Engineering an Antibody Against a Creatinase N-terminal Domain Protein

The target is a creatinase N-terminal domain-containing protein from Oribacterium sp. oral taxon 078, possibly just one domain of it. Its site spans helices, strands and loops, mixing acidic side chains with hydrophobic patches. All structures and binding effects here are model predictions, not measurements.

Target sequence: MERKRESRLSELSQIVSLLLEKKPETEFLLLSPLRSSYLSGDYGLLVTACDRELYLDLSEEEAFLPVPELREQIEEDLSAFPSGEEREKRRLLGAELYEAELERFFSELCSELGERLLAEGRRVFFGFGIYMERVDPLFSSGELSLS

Starting antibody Fv: VH: DVQLQESGPSLVKPSQTLSLTCSVTGDSITKYRLSWIRKFPGNRLEYMGYVRGKDTTYYNPSLKSRISITRDTSKNQYYLDLNSVTTEDTATYYCANLTRNYWGQGTLVTVSA VL: DIVLTQSPATLSVTPGNSVSLSCRASQSVINQLHWYQQKSHESPRLLIKYASILQSGIPSRFSGSGSGTDFTLSINSVETEDFGMYFCQQSISDLYTFGGGTKLEIK

Co-folded model of the target and the binder:
């Protein structure tokens, strides 16, 4: 994960800039793992740009941020199990651990990007969680809050 | 389920305005982003533009002088107006919400004298 | 404009064989690249979102790969219902663009 920190930050920055251009009224940028991507082996995060209605904001914009280095780590961890159904069961069973690693890693990136945006006069809240279920804060610039 | 359906004339004369309606059922369209896409003979697809909440629009620059995309939330409808059409505007026109992957069935509009 | 170039323009295949369809972008789209199938007289059908994410209801013989500028749609063991047009589409900018398409036909 750390070897590619600069690449992921650059791509996250590009995606955030895209979303803010598409939806200037964005107050919240919500990062969520796409569990369907685990089955394809392309681990990553859906980034959703919302107003204060969060996932109830029907004008939301989204993009996907791939994290290919996580794929390498997961496939190495799973190599100890027989291929096929058992390995895929183990992949799904460990999903919460992989998501926690993503949250930890992107908490640092979102803090750095959030500070840059704030220095440019742009206020956003970065959150992490399961799509449509929960949001844990990663960065907040001033008056924005959840709920 | 959300359904989108295009309606309007199938024949339009050159220099006239092509006007189409996209009717949405199964949900309110107050905040939906709705796009118009067309497919020319020969299977080339062209993105035309969108309208979203607060009537914010985006138009393909190649069409910007001729296109208008609007909506009426009380009727749950979106509208496409394309002015000053030529035979090169003959295409199948689709309304869609690309983020949610909702597509209308498409309507063929022929521009002919 | 971001130009998406698809190749080949036409691909003839015997059912049961596997094929790959190419989409090249004129500049990086990261992974904001999507694949559609369109059969005659039907609306486009989304197969793959974000380069590699298989959509619900799409057979597992379809898969996508690539990032940046070079993308591939693969069909393992083509079936007769798979013939039709295939389009890539990018969403990195507000001006969405589509590739010129690949026609998959049964040999």
């Amino acid at each position: 994960m750390e070897r590619k920190r600069e690449s992921r930050l650059s791509e996250l920055s590009q995606i955030v800039s895209l979303l803010l251009e598409k939806k200037p009224e964005t107050e919240f940028l919500l990062l969520s793992p796409l569990r369907s991507s685990y089955l394809s082996g392309d681990y990553g995060l859906l980034v959703t740009a919302c107003d204060r209605e969060l996932y109830l904001d029907l004008s939301e914009e989204e993009a996907f941020l791939p994290v290919p280095e996580l794929r390498e780590q997961i496939e190495e961890d799973l190599s100890a199990f027989p291929s096929g159904e058992e390995r895929e069961k183990r992949r799904l069973l460990g999903a919460e651990l992989y998501e926690a690693e993503l949250e930890r890693f992107f908490s640092e990136l979102c803090s750095e990007l959030g500070e840059r945006l704030l220095a440019e006069g742009r206020r956003v809240f970065f959150g992490f969680g399961i799509y449509m279920e929960r949001v844990d804060p990663l960065f907040s610039s001033g008056e924005l809050s959840l709920s | 389920d959300v359904q989108l359906q295009e309606s309007g004339p199938s024949l339009v004369k050159p220099s006239q305005t092509l006007s189409l309606t996209c009717s949405v059922t199964g949900d309110s369209i107050t905040k939906y982003r709705l796009s118009w896409i067309r497919k020319f003979p020969g299977n080339r697809l062209e993105y035309m533009g969108y309208v979203r909440g607060k009537d914010t629009t985006y138009y393909n620059p190649s069409l910007k002088s001729r296109i208008s995309i609007t909506r009426d939330t009380s009727k749950n409808q979106y509208y496409l107006d394309l002015n000053s059409v030529t035979t090169e505007d003959t295409a199948t026109y689709y309304c869609a919400n690309l983020t949610r992957n909702y597509w209308g069935q498409g309507t063929l509009v022929t521009v002919s004298a | 404009d971001i130009v998406l170039t698809q190749s080949p323009a036409t691909l003839s295949v015997t059912p049961g064989n596997s094929v790959s369809l190419s989409c090249r972008a004129s500049q990086s789209v990261i992974n904001q690249l999507h694949w559609y199938q369109q059969k005659s007289h039907e609306s486009p059908r989304l197969l793959i979102k974000y380069a590699s994410i298989l959509q619900s209801g799409i057979p597992s013989r379809f898969s996508g790969s690539g990032s940046g500028t070079d993308f591939t749609l693969s069909i393992n063991s083509v079936e007769t219902e798979d013939f039709g047009m295939y389009f890539c589409q990018q969403s990195i900018s507000d001006l969405y663009t589509f590739g010129g398409g690949t026609k998959l036909e049964i040999k």

Binder residues are marked HC (heavy chain) or LC (light chain) and numbered sequentially along each chain. Each step mutates the incumbent, the best design so far.

The first step makes HC R100Y + LC I53F + LC S91H + LC S93G. The variant is predicted to be a weaker binder than the incumbent. HC R100, in CDR-H3, had formed a salt bridge with target E60, LC I53 had rested against target S37, and the LC S91 backbone had hydrogen-bonded to target K22. LC S93 was peripheral. Losing the charge may matter, but the variant cannot be placed reliably and no mutation is isolated.

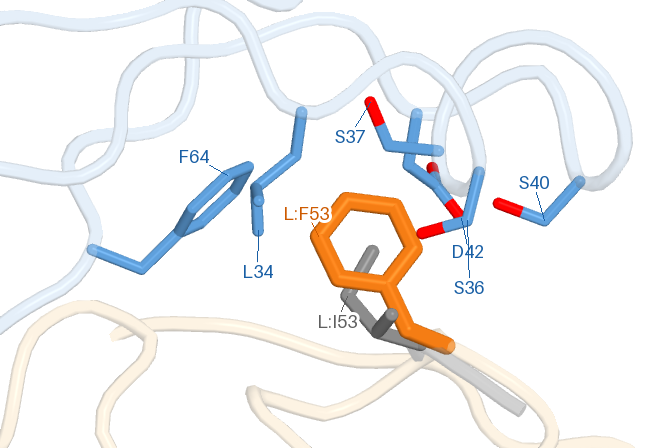
LC I53F, overlaid on the earlier pose near target L34, S37 and F64, with the old side chain gray, the new one orange and target residues blue. In every panel, a dashed line is a polar contact in that particular model; a bond that most other predictions lack is treated as absent in the text.

Next comes HC K31D + HC R52L. Per the model, binding moves downward. HC K31, in CDR-H1, had paired with target D51, and HC R52, in CDR-H2, with target E25. The new pose is uncertain, but neither replacement can form those salt bridges, and aspartate may be repelled by target D51.

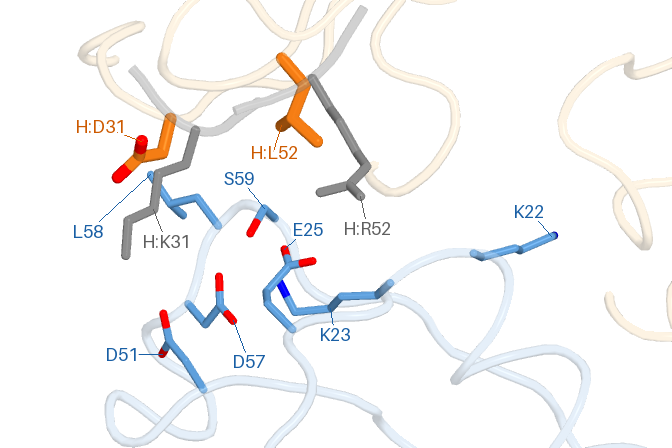
HC K31D + HC R52L near target K22, K23, E25 and D51.

With HC R100D alone in place, predicted binding falls. No dependable pose emerges, but the chemistry suggests a cause: an acid replaces the positive partner of target E60, turning attraction into likely repulsion.

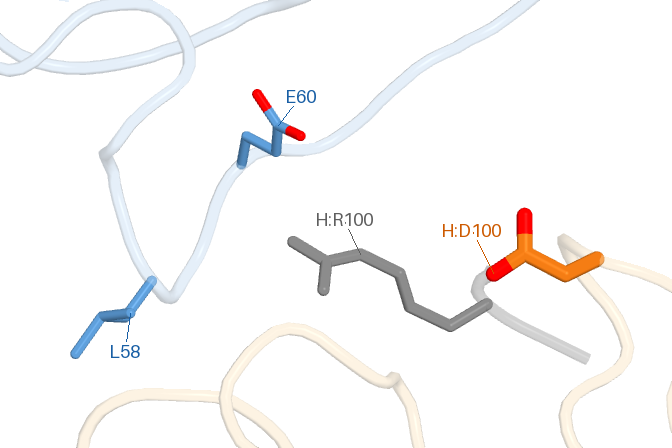
HC R100D with target L58 and E60.

The HC T99A + LC N31I + LC I92W + LC D94Q variant is expected to bind more weakly. HC T99 had lain against target E62, LC N31 against target F64 and P66, and LC I92 against target L18, while LC D94 only grazed target K22. Tryptophan may crowd its site, but without a trustworthy pose the cause stays open.

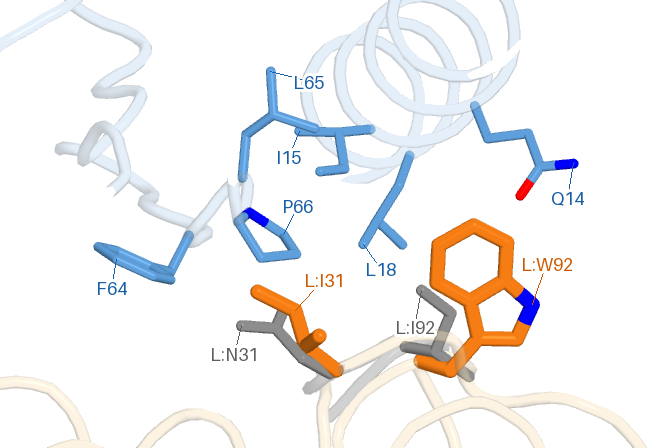
LC I92W + LC N31I, overlaid on the earlier pose near target L18, F64 and P66.

After LC N31H, in CDR-L1, modelled binding moves upward. Histidine keeps the contacts with target F64 and P66 and adds a hydrogen bond to target D42, while LC S52 gains one to target S40. A polar ring plausibly suits this border between hydrophobic and acidic surface. The variant becomes the incumbent.

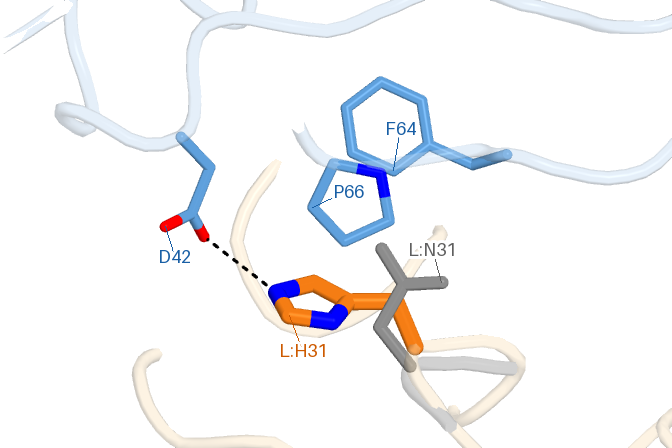
LC N31H with target D42, F64 and P66.

With HC K31E + HC Y32T + LC I30T + LC I53L, computed binding falls sharply. HC K31 again trades its salt bridge with target D51 for a like charge. LC I30 had covered target Q14, I15 and P66, and LC I53 target L34, S36 and S37, whereas HC Y32 had no stable partner. The pose is unresolved, so charge reversal and poorer packing both remain possible causes.

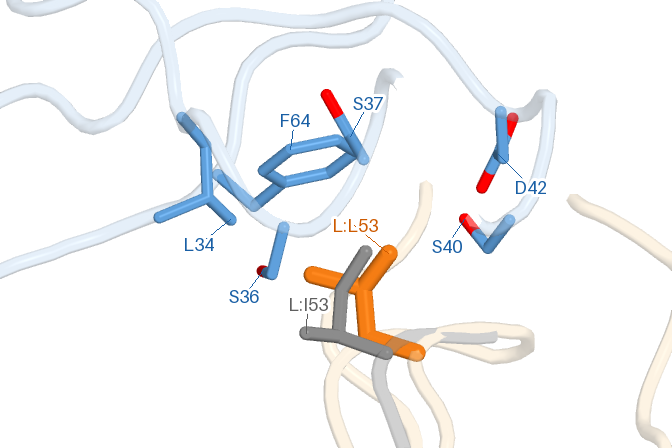
LC I53L near target L34, S36 and S37.

The HC S28K variant is a weaker binder in the prediction. Neither serine nor lysine at this CDR-H1 position holds a contact with the target. The hydrogen bonds from LC H31 to target D42 and LC S52 to target S40 disappear, though local contacts do not explain why.

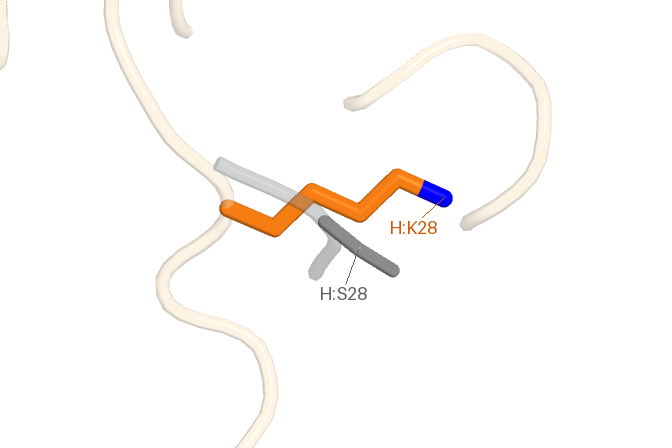
HC S28K, with the old binder overlaid on the new pose and no target residue close enough to draw.

The following step makes HC Y32H + HC R52L + LC I92H + LC D94R. Per the model, binding moves strongly upward. In CDR-L3, LC R94 forms a salt bridge with target E21 and lies along target K22, which the aspartate had only brushed. HC H32 reaches target L58. HC L52 gives up arginine's bonds to target E25 and the K22 backbone, settling against target K23 and S59. LC H92 makes only light contact, and LC H31 loses its bond to target D42.

The new salt bridge is an attractive explanation, but the mutations share the credit, and all are carried forward. HC R52L also appeared in a losing variant, which shows why a group's outcome cannot be assigned to each member.

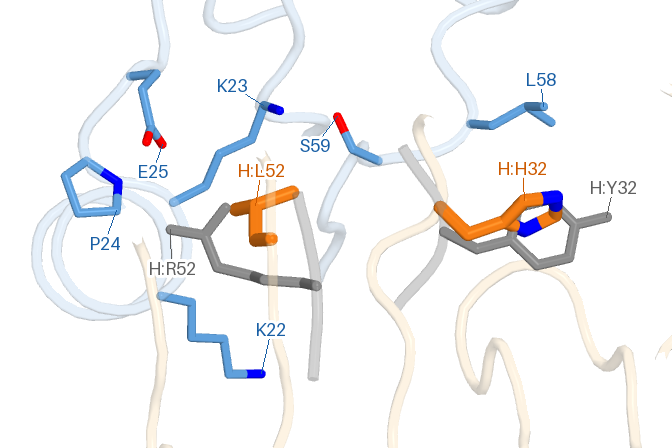
HC R52L + HC Y32H near target K23, E25, L58 and S59.

With LC Y50K + LC S93R in place, predicted binding falls steeply. LC Y50, in CDR-L2, had spread across target L46, E62, A63 and F64 and hydrogen-bonded to E62, whereas LC S93 hardly met the target. The model finds no reliable pose. Lysine could pair with the acid but probably cannot replace the ring's broad packing.

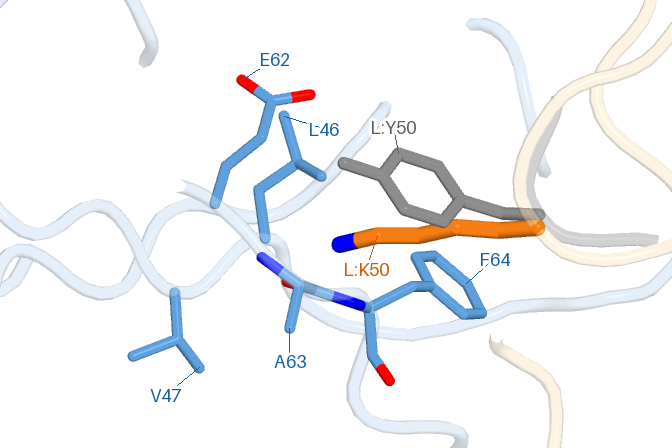
LC Y50K, overlaid on the earlier pose near target L46, E62, A63 and F64.

The HC Y50N + LC I30Y variant is predicted to be a much weaker binder. HC N50 loses tyrosine's hydrogen bond to the target K22 backbone. LC Y30 retains contact with target E11 but leaves target I15 and P66, suggesting that the ring fits this hydrophobic spot poorly. Elsewhere, HC T99 and LC Y96 lose hydrogen bonds to target E61.

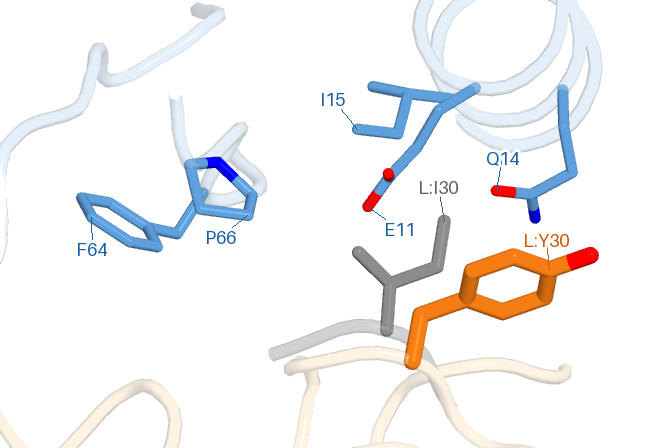
LC I30Y near target E11, I15 and P66.

After HC D27P + LC Y50I, modelled binding moves far downward, and the pose is uncertain. HC D27 had only skimmed target L58, although proline could distort its loop. Isoleucine offers neither the flat ring of LC Y50 nor its hydroxyl for target E62. That loss is the likelier cause, but it is not tested alone.

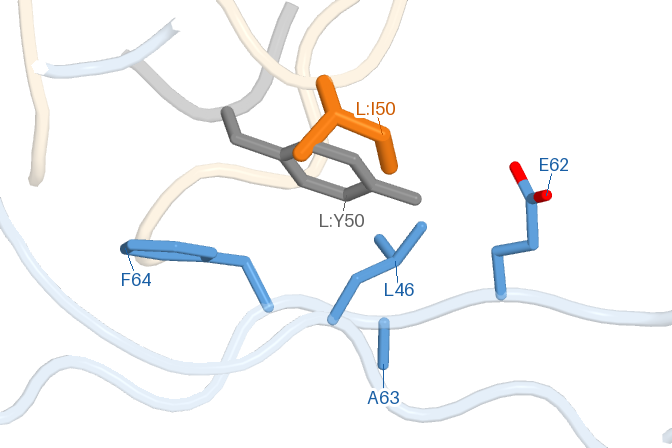
LC Y50I with target L46, E62, A63 and F64.

With HC Y50Q + LC S93G, computed binding rises. Both new residues touch the target only lightly, and the HC Y50 bond to target K22 is lost, so that bond appears dispensable. HC K31 and HC R33 gain hydrogen bonds to the backbone of target L58 and E60, respectively, and HC K54 meets target E25, while HC N97, T99 and R100 lose hydrogen bonds. The gain may come from this resettling. The variant becomes the incumbent.

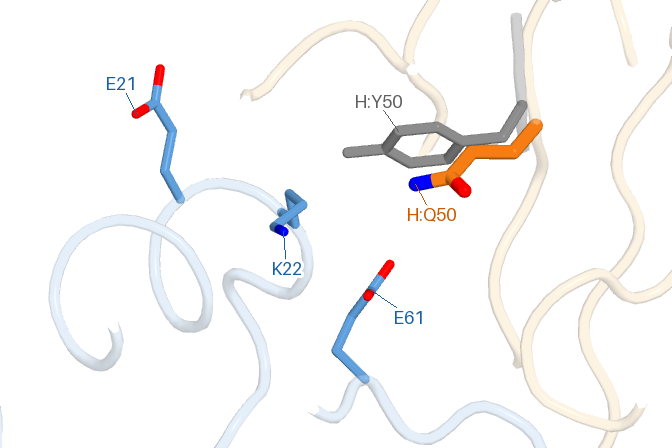
HC Y50Q near target E21, K22 and E61.

The HC G53S variant is predicted to be an equivalent binder. Glycine had lain at the fringe of target E25 and S59, and serine now hydrogen-bonds to S59 through its backbone. The bond brings no evident benefit, and the incumbent stays.

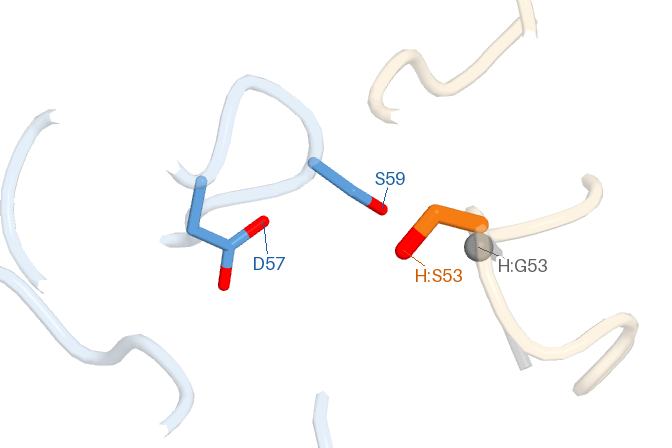
HC G53S with target D57 and S59.

Per the model, binding after HC T99I + LC I53V moves neither up nor down. HC I99 lies against target E60 and E62 as threonine did. LC V53 keeps target S37 and exchanges L34 for S36. Both positions seem to tolerate these similar branched shapes, and neither mutation is retained.

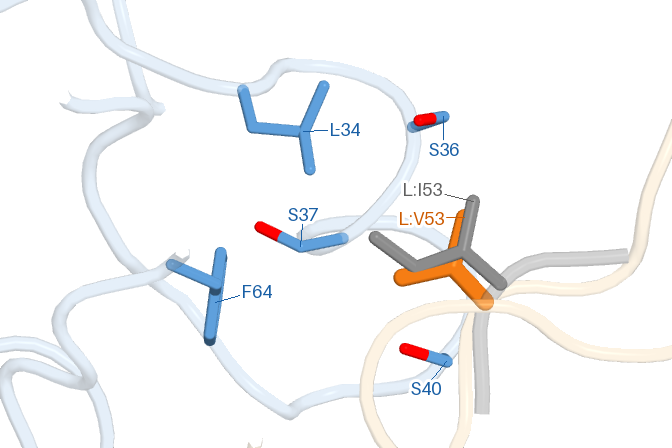
LC I53V near target L34, S36 and S37.

With HC L52A + LC H92L in place, predicted binding falls. Alanine is apparently too short to keep leucine's contacts with target K23 and E25. In this incumbent, LC H92 hydrogen-bonds to target Q14, touches target L18 and bonds through its backbone to target K22. Leucine leaves only glancing contacts. Either loss could account for the decline.

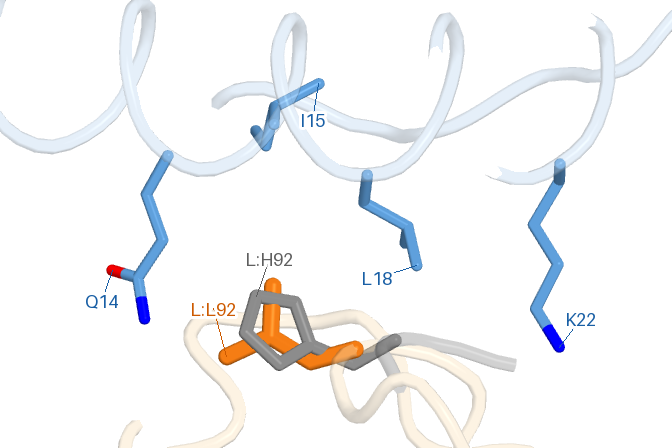
LC H92L with target Q14, I15, L18 and K22.

The HC T56L variant is expected to bind more weakly. In CDR-H2, threonine had nestled against target P24 and hydrogen-bonded to target E25. Leucine has no hydroxyl and scarcely reaches either, and HC K54 also loses contact with E25. A small polar residue seems better suited here.

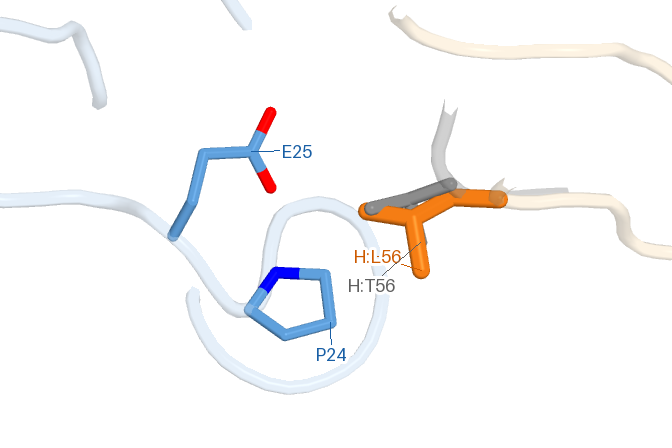
HC T56L with target P24 and E25.

The best design overall carries HC Y32H + HC Y50Q + HC R52L + LC N31H + LC I92H + LC S93G + LC D94R. It is predicted to bind far better than the starting antibody, with a confidently modelled interface.

Final sequence: VH: DVQLQESGPSLVKPSQTLSLTCSVTGDSITKHRLSWIRKFPGNRLEYMGQVLGKDTTYYNPSLKSRISITRDTSKNQYYLDLNSVTTEDTATYYCANLTRNYWGQGTLVTVSA VL: DIVLTQSPATLSVTPGNSVSLSCRASQSVIHQLHWYQQKSHESPRLLIKYASILQSGIPSRFSGSGSGTDFTLSINSVETEDFGMYFCQQSHGRLYTFGGGTKLEIK

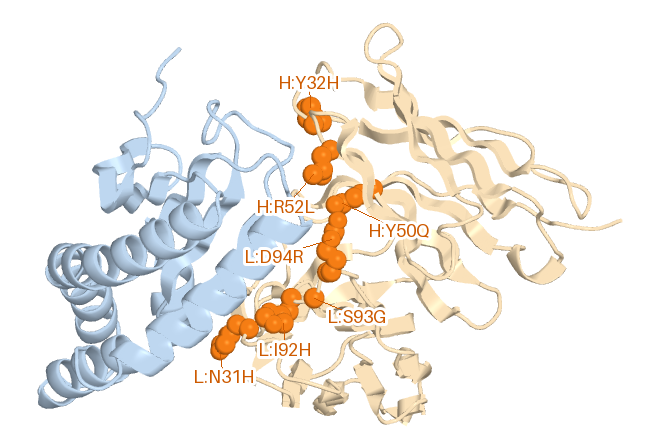
The final complex, with the target pale blue, the binder pale orange and the mutated side chains as orange spheres.

The predictions favor positive side chains facing the target's acids: HC R100 at E60, HC R33 at E61, LC K49 at E62, LC R94 at E21, and HC K31, now paired with E53. Of these, only HC R100 is tested alone.

They also favor an aromatic LC Y50 over target L46, A63 and F64, a branched hydrophobic LC I30 against target I15 and P66, and HC L52 beside target K23 and E25. At polar edges, the model prefers side chains that can both pack and hydrogen-bond: LC H31 near target D42 and F64, LC H92 at target Q14, and HC T56 at target E25.

The changes to avoid, on these predictions, are acids at HC 31 or HC 100, loss of the LC Y50 ring, a bulky or polar replacement for LC I30, and leucine at HC 56. Much of this evidence comes from combined mutations, so it supports the overall pattern more firmly than any one position.